# Minibinder variants against the acyl-coenzyme A thioesterase THEM4

The binder covers a mostly helical surface of the acyl-coenzyme A thioesterase THEM4 from Actinomycetes, reaching from the target's N-terminal strand to the helices near its C-terminus. Aromatic and aliphatic side chains mix with charged ones across this surface. The binder is an 89-residue minibinder with three helices.

Target sequence: MYADHTFDERHLGAPGLAHGGAISAACDDIMGFTLWIARTPAVTRTLTVEYRQPVPLHTPIRLSAWIDHESDRLLHIAAVGSFDDRTYFTSSGVFVKVDVAHFRRYADLSTIDDFFANFTRTD

Starting binder sequence: SEDEVLIMLLMIIRAARTAERFIFPSSAAAGGGSAEELRERSERRRRIAREMEEMLDEAQRYIEENPDASPVLRRALAVAEEFFRRLVQ

A model of the two together, with the target as the first chain:
């Protein structure tokens, strides 16, 4: 799957460039979107990002992500950030599939209400 | 089960919030690019929207078949539907 993402001043690292942490968050987000398409709830165990070139702000980066490998408990998801046929960063992630027991350990009605409140706000 | 549906709804909510930050624009509002590029963006956005809609329909059917579904599940569906409506506008 793929989407375009533009980093702006909220993601500033070095002058005129996207912060490496913002790039890694975008990788995790597109990988999470891939999990949603696969209908496979999972949590991030590892995330590795190779920063190949500086990423200028206000550049529509094409984020592409796909599942490389899936096992009983794990998904290995890859991502690439590119624009104009140049690769700016690559990423790989290991995700651990979760079940009802994992979800139940951390969720109750109050935490769900807080979760929804955070999603109804525009950031 | 109700828990499986709830997890699916939470995944939809996260995916929709992520999609708001990524460019899945309405065709006219996106601006820029060739006509071919605009068609490709529109087709991909429609496919994503159909997949979310299918998942929302599954959750709705579950609630219709299980009138004792919890308030948490019902709220999660309402929130997911709100994010979906934002995404497709």
């Amino acid at each position: 799957m793929y989407a375009d993402h533009t980093f702006d001043e909220r993601h500033l690292g070095a002058p005129g460039l996207a912060h490496g942490g913002a790039i890694s968050a975008a990788c995790d987000d597109i990988m999470g979107f891939t999990l949603w398409i696969a209908r496979t709830p999972a949590v991030t165990r590892t995330l590795t990002v190779e920063y190949r070139q500086p990423v200028p702000l206000h550049t529509p980066i094409r984020l592409s992500a796909w599942i490389d490998h899936e096992s009983d408990r794990l998904l290995h998801i890859a991502a690439v950030g590119s624009f104009d046929d140049r690769t700016y960063f690559t990423s790989s992630g290991v995700f651990v599939k979760v079940d009802v027991a994992h979800f139940r350990r951390y969720a109750d009605l109050s935490t769900i209400d807080d979760f929804f409140a955070n999603f109804t706000r525009t950031d | 089960s109700e828990d499986e549906v709830l997890i699916m709804l939470l995944m939809i909510i996260r995916a929709a919030r992520t999609a708001e930050r990524f460019i899945f624009p309405s065709s006219a509002a996106a601006g820029g690019g060739s006509a071919e590029e605009l068609r490709e963006r529109s087709e991909r956005r429609r496919r994503i929207a159909r997949e979310m809609e299918e998942m929302l329909d599954e959750a709705q059917r579950y609630i219709e078949e299980n009138p004792d579904a919890s308030p948490v599940l019902r709220r999660a569906l309402a929130v997911a539907e709100e994010f979906f409506r934002r995404l497709v506008q």

Each trial makes one or two mutations in the current lead, the best binder up to that point, and is compared with it. All structures and binding effects described here come from computation, and none has been measured.

## Trial 1: M55Q

For the M55Q variant, the predicted result is a large gain in binding over the starting design. Met55, on binder helix 2, lies against target Trp36 and Arg39. Glutamine is similar in length but ends in an amide, which forms a hydrogen bond to Trp36. Nearby, binder Glu51 gains a salt bridge to Arg39.

This single mutation accounts for the gain, probably because a neutral polar group suits the space beside an indole and a charged side chain. The variant becomes the current lead.

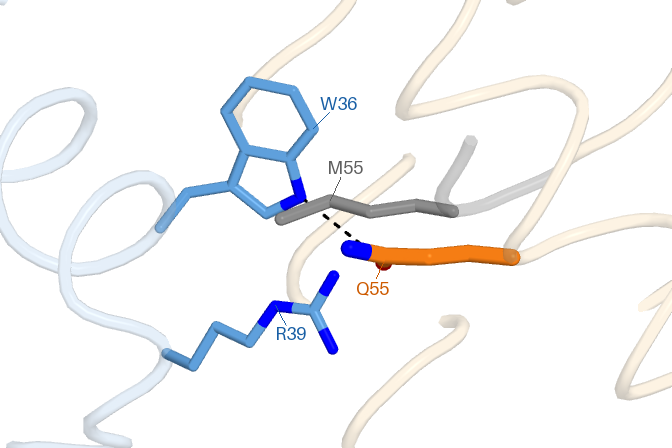
M55Q beside target Trp36 and Arg39, with the old side chain in gray, the new one in orange and target residues in blue. These views use one predicted model apiece and draw its polar contacts as dashes; only those that persist from model to model count as bonds in the text.

## Trial 2: E4V and L6Y

The E4V/L6Y variant shows essentially unchanged binding in the prediction. On binder helix 1, Glu4 rests against target Val100, which the shorter valine hardly reaches. Leu6 only grazes target Arg104 and Ala107, whereas tyrosine settles against both and against Ile112. The two changes may offset each other, or neither may matter much. Neither is kept.

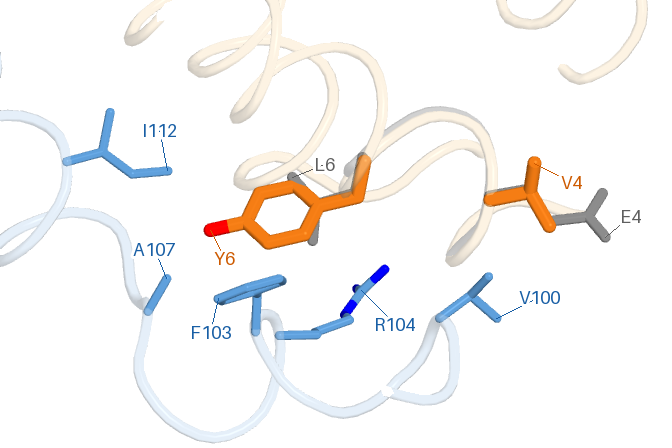
L6Y and E4V with target Val100, Phe103, Arg104, Ala107 and Ile112.

## Trial 3: E51K

In silico, E51K should leave affinity for the target about where it is. Glu51, on binder helix 2, contacts target Trp36 and pairs with Arg39. Lysine gives up the salt bridge, but lies along target Trp36 and Ile37 and hydrogen-bonds to the Ile37 backbone. The exchange appears even, suggesting that this position does not require a negative charge. The current lead stays.

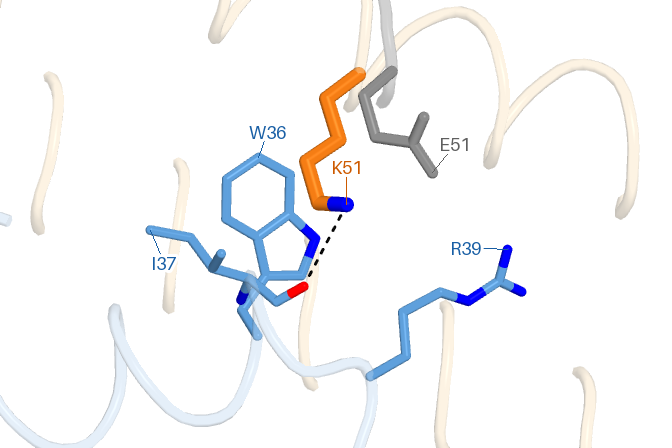
E51K with target Trp36, Ile37 and Arg39.

## Trial 4: E20F and A76F

With E20F and A76F together, computed binding falls below that of the current lead. On binder helix 1, Phe20 removes a negative charge near target Asp123 and contacts Phe119. On helix 3, Phe76 reaches target Ala107 and Ile112, where alanine only brushes Ile112.

Both changes look helpful locally, so these contacts do not explain the loss. Binder Arg14 does lose its salt bridge to target Asp28, which may mean that the added bulk shifts the fit. The pair is dropped.

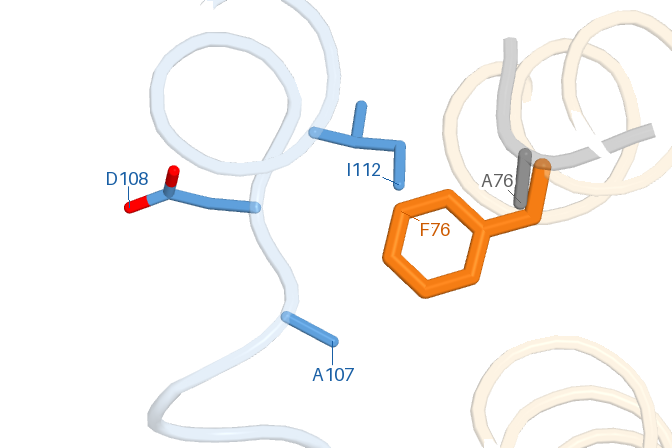
A76F with target Ala107, Asp108 and Ile112.

## Trial 5: R44S and R75W

The R44S/R75W variant shows sharply reduced predicted binding. Arg44, on binder helix 2, lies against target Tyr2 and hydrogen-bonds to it, including to its backbone. Serine makes no lasting contact there. On helix 3, Trp75 trades arginine's salt bridge with target Asp113 for packing against Phe116. Polar links thus disappear in two separate parts of the site, and either loss could be responsible. Both arginines stay.

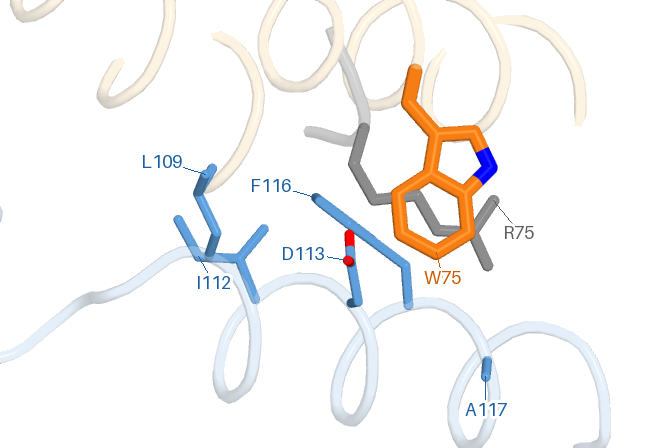
R75W with target Ile112, Asp113 and Phe116.

## Trial 6: E51M and E82R

By calculation, E51M with E82R should raise affinity for the target. Binder Met51 loses the salt bridge to target Arg39 and lays a flexible nonpolar chain over Trp36 and Ile37. On helix 3, Glu82 has no stable partner, while Arg82 pairs with target Asp123 and hydrogen-bonds to the Phe119 backbone. Binder Leu10 and Gln55 also gain packing against target Phe103 and Trp36, respectively.

The trial does not separate the effect of nonpolar coverage from that of the new charge pair. Both mutations join the current lead.

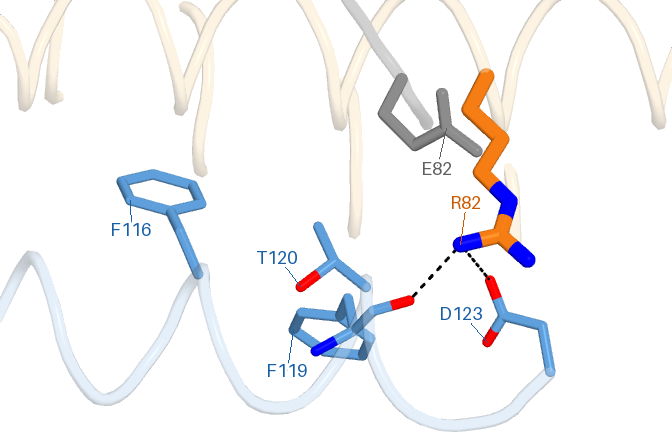
E82R with target Phe116, Phe119, Thr120 and Asp123.

## Trial 7: I12L and F83R

Modelled binding for the I12L/F83R variant comes out ahead of the current lead. On binder helix 1, Ile12 scarcely meets target Trp36, but leucine, which branches farther from the backbone, rests against it. On helix 3, Arg83 replaces phenylalanine's packing against target Phe119 with a hydrogen bond to that residue's backbone.

Binder Ile13 moves from target Phe116 to Phe115 and Phe119, and binder Arg14 leaves target Asp28 for Phe115. The gain could come from either mutation, directly or through this repacking. Both are carried forward.

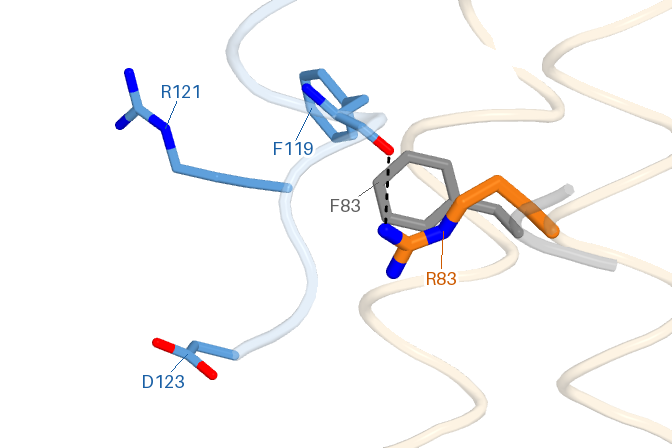
F83R with target Phe119, Arg121 and Asp123.

## Trial 8: L10M and R83M

The L10M/R83M variant is predicted to bind about as well as the current lead. Leu10, on binder helix 1, sits among target Phe103, Phe115 and Phe116. Methionine keeps the first two, while binder Ile13 picks up the third. Binder Met83 exchanges the backbone hydrogen bond for packing against target Phe119 and Thr120, so that bond seems replaceable. The pair is not adopted.

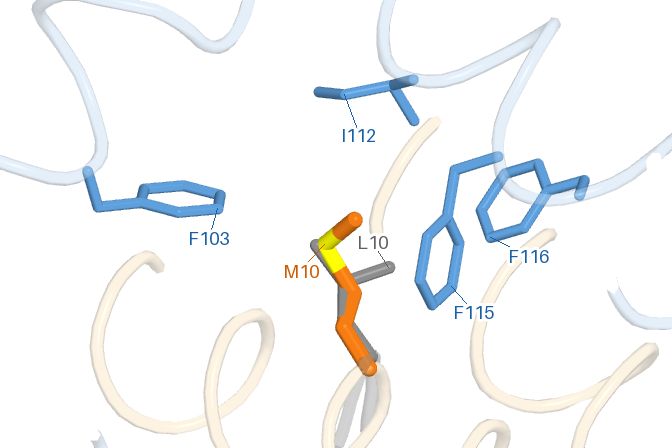
L10M with target Phe103, Ile112, Phe115 and Phe116.

## Trial 9: L12V and A15Y

In silico, L12V with A15Y should lower affinity substantially. Both positions are on binder helix 1. Val12 largely withdraws from target Trp36, and Tyr15 puts a large ring where alanine's methyl group meets target Phe33 and Trp36. The tyrosine adds contact with target Gly32, but binder Phe22 loses its backbone hydrogen bond to target Asp4.

One plausible reading is that the ring wedges the helix out of position, although the shorter residue at position 12 may contribute. Neither mutation is kept.

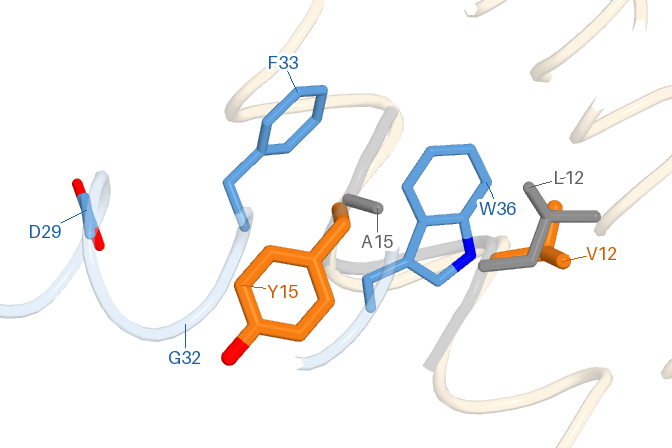
A15Y and L12V with target Asp29, Gly32, Phe33 and Trp36.

## Trial 10: S42A and R82E

For S42A with R82E, the binding prediction is parity with the current lead. Binder position 42, on helix 2, has no persistent target contact as serine or alanine. In the current lead, Arg82 no longer holds the contacts seen in trial 6, and glutamate makes none either. That probably explains why a charge reversal is tolerated here. The current lead is unchanged.

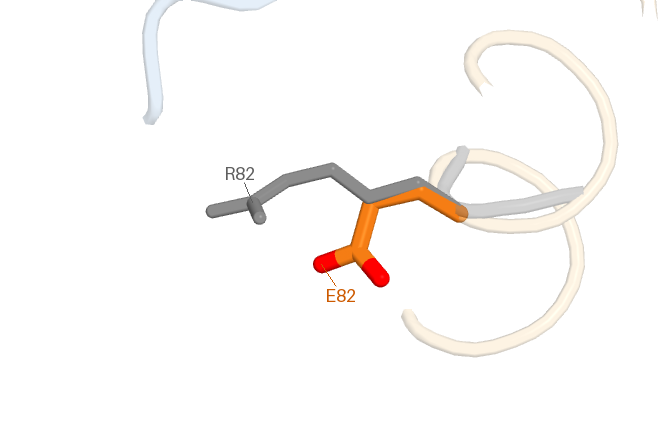
R82E on the binder, with no target residue close enough to be drawn.

## Trial 11: Q55Y

The Q55Y variant shows reduced binding in the model. Binder Gln55 hydrogen-bonds to target Trp36 and lies against both Trp36 and Arg39. Tyrosine retains only the Arg39 contact, and binder Ile48 also loses touch with Trp36. New contacts from binder Met8 to target Arg39 and Pro41 apparently do not compensate. As in trial 1, the amide's bond to Trp36 looks valuable, and Gln55 stays.

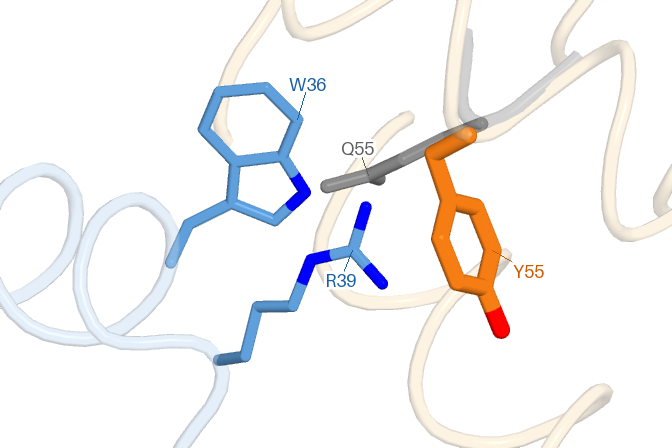
Q55Y with target Trp36 and Arg39.

## Trial 12: L10V and V72A

According to the computation, L10V with V72A should not appreciably alter affinity. Binder Val10 still reaches target Phe103 and Phe115, though not Phe116. On helix 3, Val72 contacts target Ile112 and Phe116, while alanine only skims Phe116. This nonpolar patch seems to tolerate some trimming, perhaps because several other binder residues also cover it. The mutations are not carried forward.

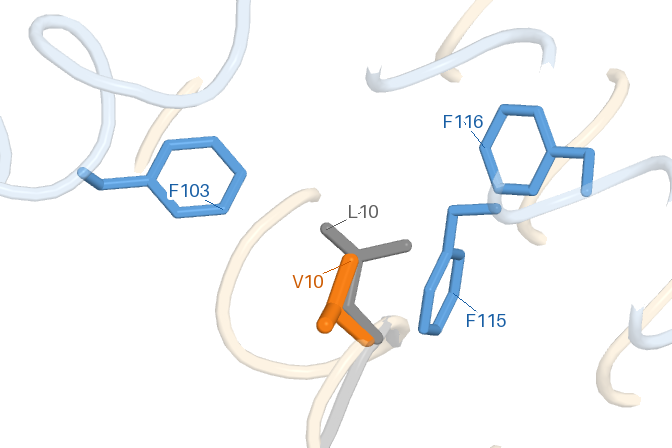
L10V with target Phe103, Phe115 and Phe116.

## Trial 13: S42A

With S42A alone, predicted binding is level with the current lead. Neither side chain engages the target steadily, and no contacts change elsewhere. In agreement with trial 10, the binder's Ser42 hydroxyl appears to contribute little to the interface. The current lead is retained.

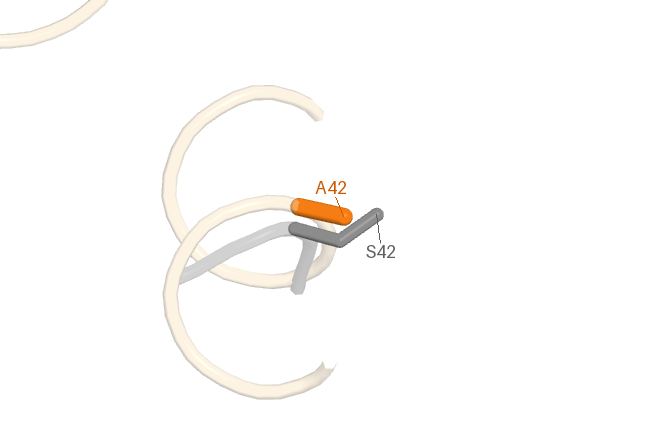
S42A on the binder, with no target residue near enough to show.

## Trial 14: A15I and R44V

The A15I/R44V variant shows much weaker computed binding. Binder Ile15 meets the same target residues as alanine, Phe33 and Trp36, but must fit a branched side chain against them, and binder Leu12 loses its Trp36 contact. Binder Val44 gives up both the packing and the backbone hydrogen bond at target Tyr2.

Crowding at position 15 would agree with trial 9, and a lost anchor at position 44 with trial 5. Their shares cannot be separated, and both mutations are dropped.

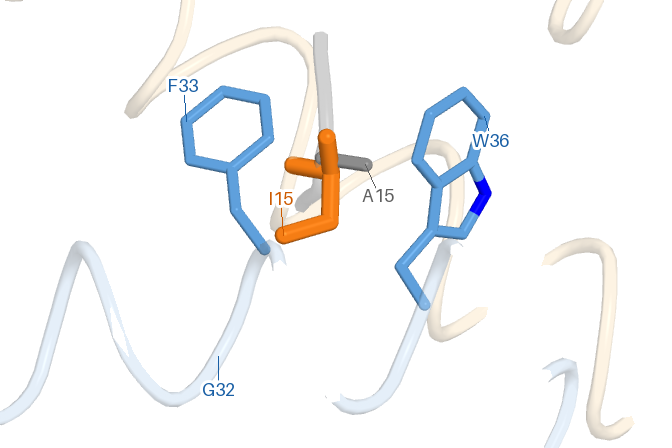
A15I with target Gly32, Phe33 and Trp36.

## Trial 15: I48M and Q55K

I48M with Q55K is expected to lower affinity by a wide margin. On binder helix 2, Ile48 spans target Phe33 and Trp36, whereas methionine contacts Phe33 and Ile37. Lys55 loses glutamine's hydrogen bond and brings a positive charge close to target Arg39. Binder Leu12 also comes away from Trp36.

Poorer coverage of the tryptophan and charge repulsion probably outweigh a new salt bridge from binder Glu54 to Arg39. The pair is not kept.

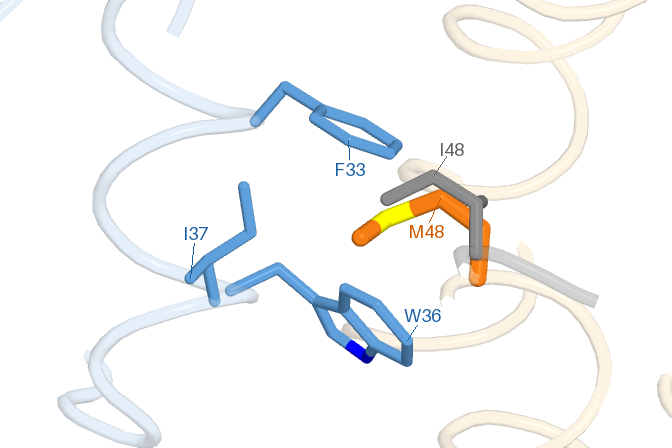
I48M with target Phe33, Trp36 and Ile37.

## Trial 16: R44Q and R83Q

For the R44Q/R83Q variant, modelled binding roughly matches the current lead. Binder Gln44 keeps the hydrogen bond to the target Tyr2 backbone, which serine and valine both lack, so reach and hydrogen bonding may matter more here than charge. Binder Gln83 leaves the target Phe119 backbone and rests against Thr120. The contact between binder Leu12 and target Trp36 also lapses without a net cost, leaving the source of the gain in trial 7 uncertain. The current lead stands.

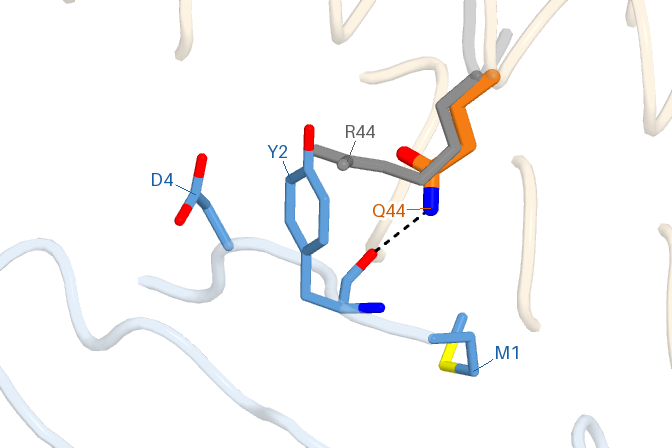
R44Q with target Met1, Tyr2 and Asp4.

## The design with I12L, E51M, M55Q, E82R and F83R

The best design overall is the variant from trial 7, which carries these five mutations. It is predicted to bind far better than the starting design, and its interface is modelled with confidence.

Final binder sequence: SEDEVLIMLLMLIRAARTAERFIFPSSAAAGGGSAEELRERSERRRRIARMMEEQLDEAQRYIEENPDASPVLRRALAVAERRFRRLVQ

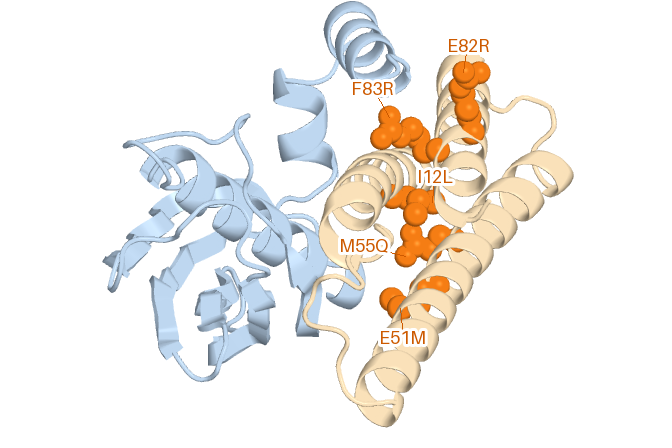
The whole final complex, with the target in pale blue, the binder in pale orange and side chains that differ from the start as orange spheres.

## What this target wants from a binder

The predictions favor close nonpolar coverage of target Phe33 and Trp36, supplied by binder Met11, Leu12, Ala15, Ile48, Met51 and Met52. The clearest single preference is for glutamine at binder position 55, where it hydrogen-bonds to Trp36. Paired mutations also point toward a small residue at position 15 and a long hydrogen-bonding side chain, arginine or glutamine, at position 44.

Target Phe103, Phe115, Phe116 and Phe119 form a second nonpolar patch, covered by binder Leu6, Ile7, Leu10, Ile13, Val72, Ala76 and Val79. Binder Phe22 and Ile23 lie against the target's N-terminal strand. Salt bridges join binder Asp3, Arg21, Arg41, Glu58 and Arg75 to target Arg104, Asp29, Asp4, Arg39 and Asp113, respectively, although none is tested alone. Binder positions 10, 42, 51, 72, 82 and 83 each accept more than one side chain.

The predictions disfavor methionine or tyrosine at binder position 55. On the less certain evidence of paired mutations, they also argue against lysine there, bulk at position 15, short side chains at position 44, and large aromatics added at positions 20, 75 or 76 merely to gain contact.